# A nanobody against a DUF2958 domain, one mutation at a time

The target is a DUF2958 domain-containing protein from a Cryomorphaceae bacterium: MKLLTPELQQRFDEVGDQAEKPDPLVIAKFFDPVGSAIWYATRYNPDNNQCYGYITVKGYNDWGYFSMKALQNIKRPLAMSIKRDLSFREKPMSEAVPALKPQIRETQLQRARKETEKEHEPER

The binder is a nanobody (VHH) that starts as: QVQLQESGGGLVQPGGSLRLSCAASGTDFLTFIAGWYRQAPGKERELVASIVLRRNTKYAESVEGRFTISRDNVKNTLYLQMNSLKPEDTAMYYCRDYLTDSWGQGTQVTVSS

The predicted pose of the binder on its target:
Amino acid sequence: MKLLTPELQQRFDEVGDQAEKPDPLVIAKFFDPVGSAIWYATRYNPDNNQCYGYITVKGYNDWGYFSMKALQNIKRPLAMSIKRDLSFREKPMSEAVPALKPQIRETQLQRARKETEKEHEPER
Amino acid sequence: QVQLQESGGGLVQPGGSLRLSCAASGTDFLTFIAGWYRQAPGKERELVASIVLRRNTKYAESVEGRFTISRDNVKNTLYLQMNSLKPEDTAMYYCRDYLTDSWGQGTQVTVSS
Repeated sequence: MKLLTPELQQRFDEVGDQAEKPDPLVIAKFFDPVGSAIWYATRYNPDNNQCYGYITVKGYNDWGYFSMKALQNIKRPLAMSIKRDLSFREKPMSEAVPALKPQIRETQLQRARKETEKEHEPER
Repeated sequence: QVQLQESGGGLVQPGGSLRLSCAASGTDFLTFIAGWYRQAPGKERELVASIVLRRNTKYAESVEGRFTISRDNVKNTLYLQMNSLKPEDTAMYYCRDYLTDSWGQGTQVTVSS
């Protein structure tokens, strides 16, 4: 299965950079069909063929970069490969991974405080 | 299928260094997410360090700045460079491939005068 299709790459381009968003839109979900690993992709950089998102697997759950070439080339038993969840619909990370809601809420609060501080600063 | 084998453990004095290796046989199982765990007698196994691909690393607070996780995808080998070793680092060290949830048999590290 081709993971990074032209249509998916176009969708990443349309959404653009989400680095400043505390609750970014999850555009695609990839998974190991014979294991527990899931990749929630929020952005893609064509210059280095990397996504950024959230990675879940037994004993490891964290944000990170992952190479689409590396993901495409992972080989699993019975000639299985990593799959894209074609039933997945775009949604905020807090909905895709409910366990992240407390962390995302704290980041949202910190951002709101910084925006209030900026509103009281003179423009330059 | 996948077999993980640790090596490089031993007896070392406080302040010394060791380099642990974990070789995988059969397939390229250490290419995505891998890690080192340790277990001292009577304690639960704890995460020491993990790596995603080549650069996305995470460390236990107790080892940060002293230990470095790395890997060689050509040799399909995971490494743990352990510097400034302390008696508290004494444990059986295990490597893990997260994708397959596979563990090695362990290598003993003993830090003692």

Numbering runs sequentially along each chain, without an antibody scheme. All structures and binding effects described here are computed; none come from measurements.

The site combines strand residues of the target (W39, I55, V57, Y60, F66), a helical stretch (A70, L71) and loops (K58, G59, I74 to R76). Initially, the binder's I33, S50, V52 and Y98 gather around target Y60, while its F32 and L99 meet target I74. Each step is compared with the best design so far, called the reference.

## Step 1: I33A

Introduced into the reference, I33A in CDR1 produces a predicted loss in binding. Isoleucine packs against target Y60, whereas the alanine variant cannot be placed on the target with confidence. A methyl group is probably too short to support that ring.

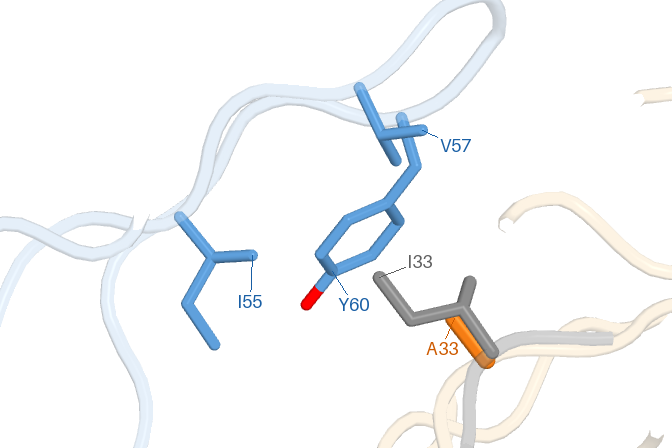
I33A near target I55, V57 and Y60, with the old side chain gray, the new one orange and target residues blue. These views use one predicted model apiece and draw its polar contacts as dashes; the discussion ignores those that don't recur across predictions.

## Step 2: F29S

Carrying F29S in CDR1, the binder is predicted to bind about as well as the reference, which stays unchanged. Neither residue touches the target consistently, so the ring seems to contribute little to the interface.

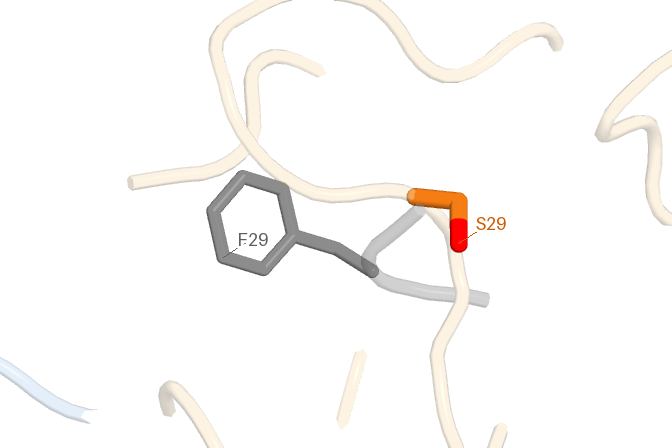
F29S, with the old binder overlaid on the new pose and no target residue close enough to draw.

## Step 3: L99D

Set against the reference, the CDR3 variant L99D has inferior predicted binding. Leucine lies against target D32, I74 and R76; aspartate yields no reliable pose. A carboxylate is costly to bury and may be repelled by D32, despite the nearby arginine.

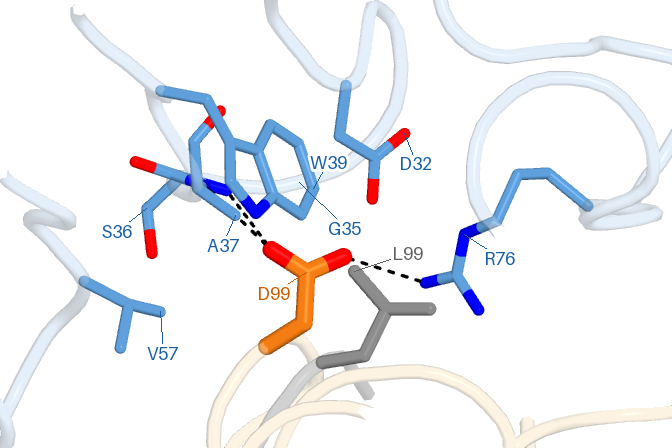
L99D among target D32, A37, W39, V57 and R76.

## Step 4: F32Y

The prediction for F32Y in CDR1 is binding on par with the reference, so phenylalanine stays. Tyrosine keeps target W39 and I74 and trades I55 for A70 and L71. This hydrophobic patch appears to accept either ring, with no evident reward for the hydroxyl.

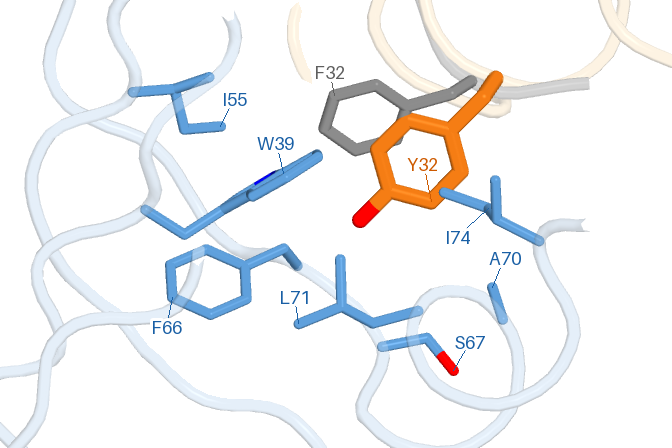
F32Y beside target W39, I55, A70, L71 and I74.

## Step 5: Y98G

Putting Y98G into CDR3 lowers predicted binding. Tyrosine covers target V57, G59 and Y60, and with glycine no dependable pose emerges. Losing that broad surface is the likely cause, perhaps compounded by a more flexible loop.

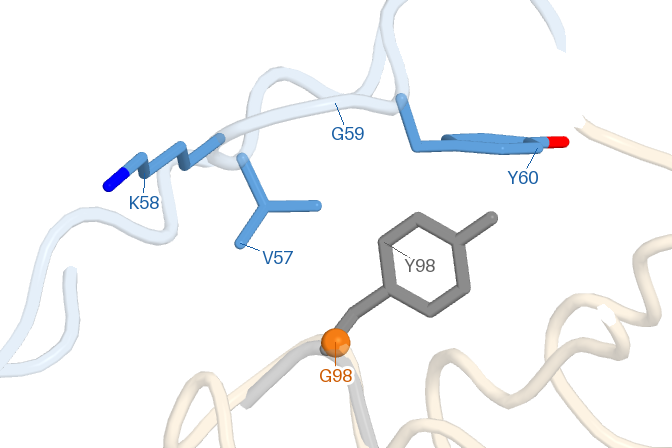
Y98G overlaid on the earlier design's pose, near target V57, K58, G59 and Y60.

## Step 6: T31Q

With T31Q in CDR1, the binder is predicted to be far stronger, and it becomes the reference. Threonine has no lasting target contact. Glutamine packs against target I74 and K75 and hydrogen-bonds to the K75 backbone, while binder L99 gains contact with target W39. The longer side chain seems to carry its amide to a backbone partner beyond threonine's reach.

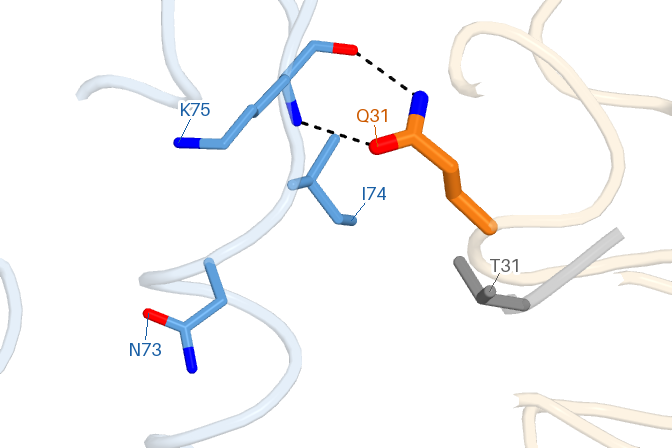
T31Q beside target N73, I74 and K75.

## Step 7: Y98I

Compared with the T31Q reference, Y98I shows inferior predicted binding. Packing on target V57, G59 and Y60 gives way to a backbone hydrogen bond with target K58. The pose shifts, and although binder I33 and L53 find new contacts, Q31 and N56 lose their hydrogen bonds to the target backbone. Hydrophobicity alone apparently cannot replace the flat ring.

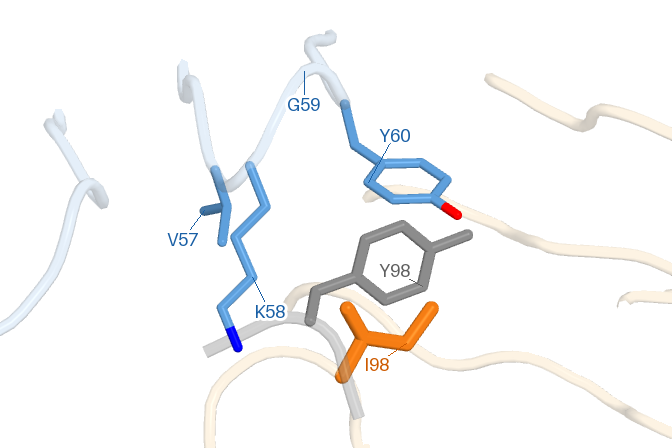
Y98I near target V57, K58, G59 and Y60.

## Step 8: V52F

For V52F in CDR2, the predicted outcome is a far looser binder. Valine packs on target I55 and Y60; phenylalanine also reaches V57, N61 and D62. However, the binder shifts, breaking Q31's hydrogen bond and separating F32 from target L71. The ring may be too bulky here: touching more residues need not mean fitting better.

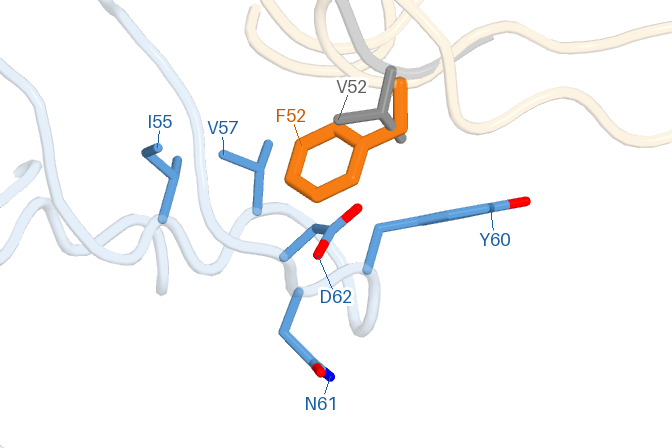
V52F near target I55, V57, Y60, N61 and D62, with the old binder overlaid on the new pose.

## Step 9: R54E

Adding R54E in CDR2 produces a predicted gain in binding, and the reference now carries both T31Q and R54E. Neither arginine nor glutamate engages the target consistently, so contacts do not explain the gain. A longer-range effect of reversing the charge is possible.

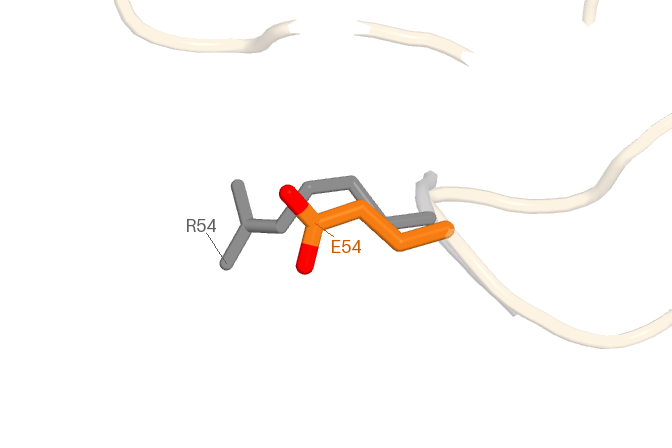
R54E, with no target residue near enough to draw.

## Step 10: D28T

Carrying D28T in CDR1, the binder is expected to be far weaker than the reference. Aspartate has no regular target contact, and threonine only grazes target K75. Elsewhere, binder L99 loses its backbone hydrogen bond to target R76, and L53 moves from target A70 to F66. Aspartate may shape CDR1 or attract the basic target loop, but the direct contacts leave the cause open.

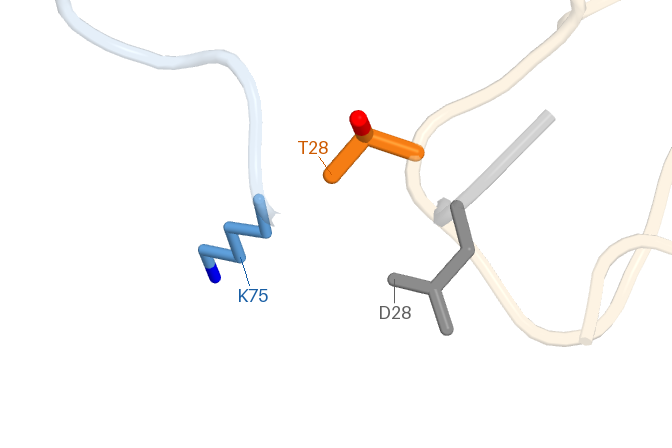
D28T near target K75, with the old binder overlaid on the new pose.

## Step 11: R96F

The CDR3 variant R96F proves inferior to the reference in predicted binding. Arginine hydrogen-bonds to the backbone of target K58, which phenylalanine merely brushes. A side chain with no hydrogen-bond donor probably leaves that backbone unsatisfied.

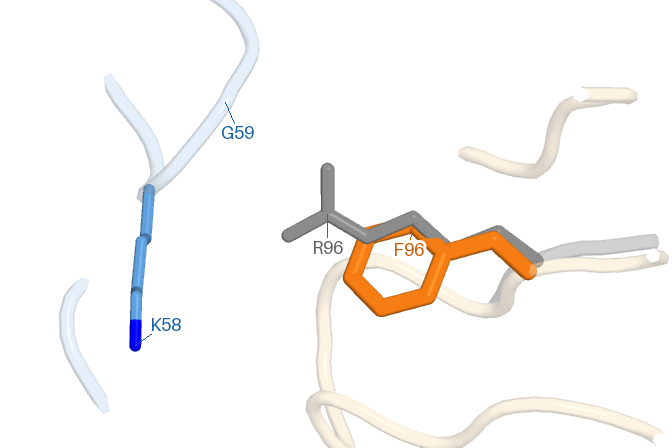
R96F beside target K58 and G59.

## Step 12: F32V

The prediction for F32V is much looser binding. In this reference, phenylalanine spans target W39, F66, L71 and I74; valine retains only I74. Neighboring binder Q31 also loses its packing and hydrogen bond. Since tyrosine is tolerated, the patch seems to need something of aromatic size.

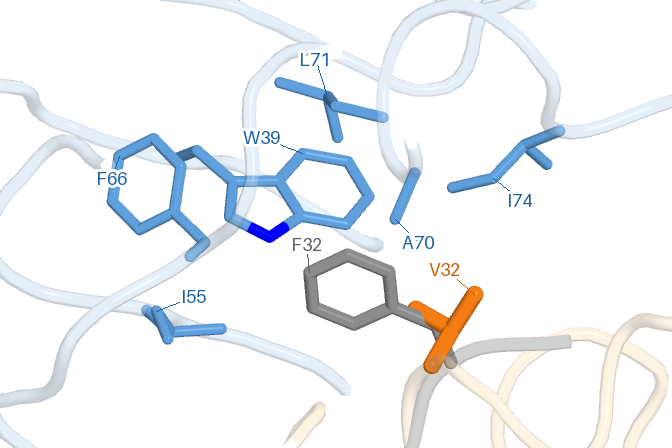
F32V among target W39, I55, F66, A70, L71 and I74.

## Step 13: Y98V

Introducing Y98V produces a large predicted loss in binding. Valine keeps target V57 and Y60 but misses G59. Binder Y37 gains a hydrogen bond to target Y60, yet V52 leaves that ring and Q31 loses its hold on target I74 and K75. Tyrosine's breadth may help seat the whole binder.

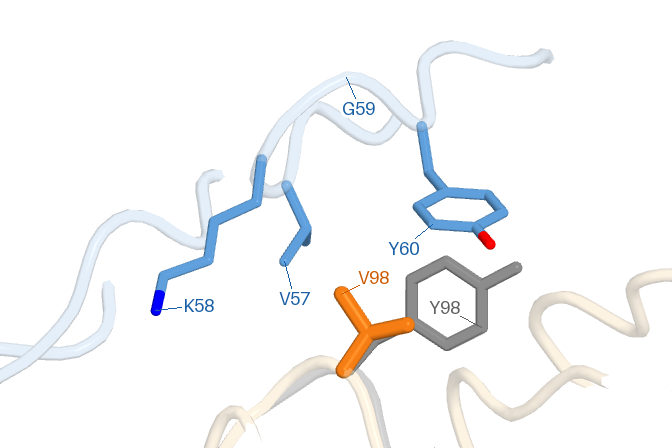
Y98V near target V57, K58, G59 and Y60.

## Step 14: V52F with R54E present

Carrying V52F on this background, the binder is again predicted to be far weaker. Phenylalanine now touches the same target residues as valine, I55 and Y60, but binder Q31 loses its contacts and F32 leaves target F66. Both attempts suggest that bulk here disturbs the fit of CDR1.

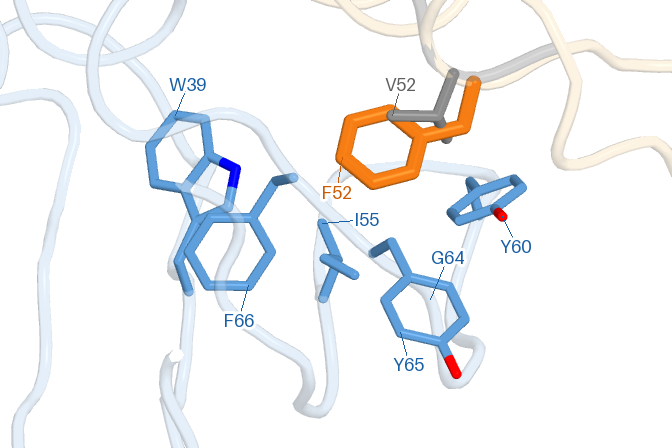
V52F among target W39, I55, Y60, G64, Y65 and F66.

## Step 15: I33R

Set against the reference, I33R has greatly inferior predicted binding. Isoleucine rests on target Y60, whereas arginine, like alanine, gives no trustworthy pose. Together they suggest that the position needs a medium-sized, nonpolar side chain.

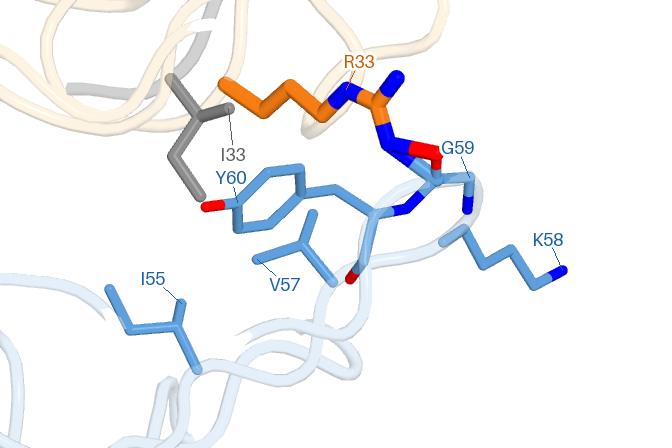
I33R near target I55, V57, K58, G59 and Y60.

## Step 16: S50V

For S50V in CDR2, the predicted outcome is a looser binder. Both residues pack on target Y60, but with valine the binder's own K58 leaves that ring and its N56 stops packing on target G64. The branched side chain may crowd a space that suits serine.

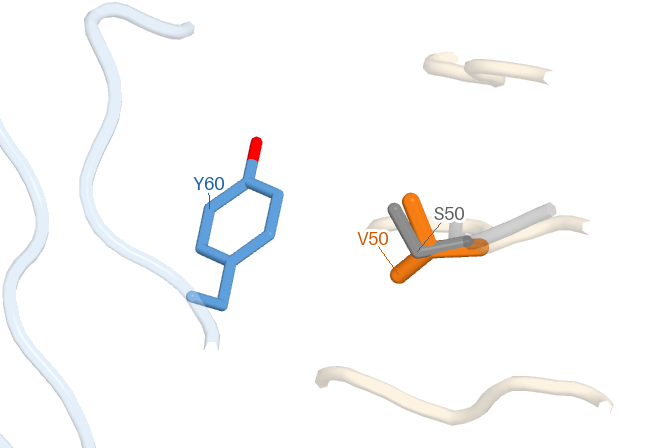
S50V beside target Y60.

## Step 17: Y98I with R54E present

Introduced into this reference, Y98I produces a large drop in predicted binding. Isoleucine keeps target Y60 but loses V57 and G59. Binder Q31 no longer packs on target I74, nor binder K58 on target Y60 and D62. Again, a branched aliphatic residue seems a poor substitute for the ring.

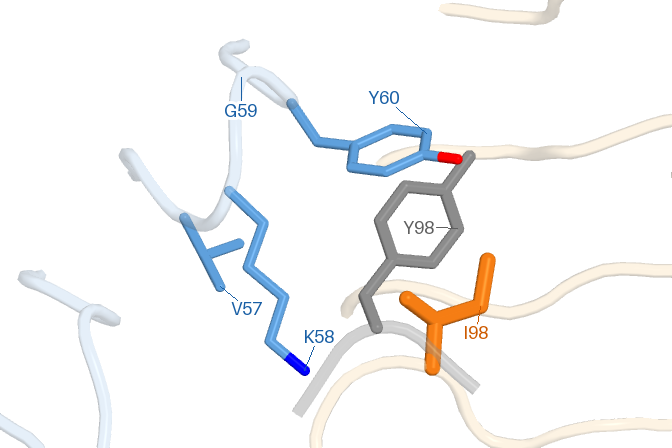
Y98I beside target V57, K58, G59 and Y60.

## The final design

The best design carries T31Q and R54E: QVQLQESGGGLVQPGGSLRLSCAASGTDFLQFIAGWYRQAPGKERELVASIVLERNTKYAESVEGRFTISRDNVKNTLYLQMNSLKPEDTAMYYCRDYLTDSWGQGTQVTVSS

It is predicted to bind far better than the starting nanobody, with moderate confidence in the modelled interface.

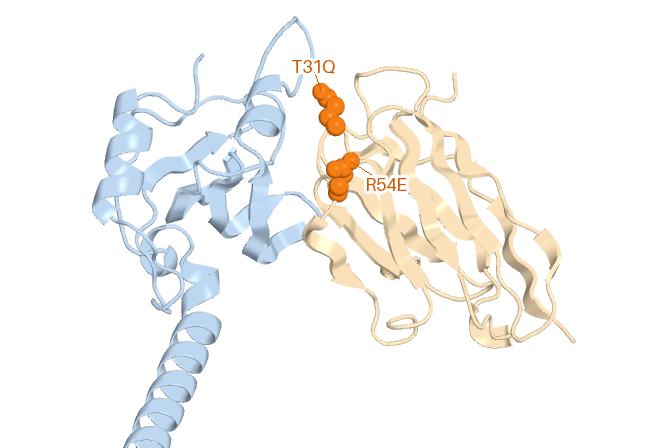
The final complex, with the target pale blue, the binder pale orange and the changed side chains as orange spheres.

## What this target wants from a binder

The predictions favor close packing on two target surfaces. Around target Y60, they favor a broad tyrosine at binder position 98, nonpolar isoleucine at 33, compact valine at 52 and small serine at 50. On the patch around target W39 and I74, they favor phenylalanine or tyrosine at binder position 32 and leucine at 99.

Hydrogen bonds to the target backbone complete the fit: binder Q31 reaches target K75, and binder R96 reaches target K58. The final model also has salt bridges from binder D101 to target K58 and from binder K58 to target D62, though neither is tested directly. Binder D28 and E54 are favored without clear contacts, while position 29 tolerates serine.

The predictions argue against shrinking binder residues 32, 33 or 98, enlarging 50 or 52, placing arginine at 33 or aspartate at 99, and giving up the hydrogen-bond donor at 96. Several weaker variants also lose Q31's hydrogen bond, so a new local contact is best judged by what happens across the whole interface.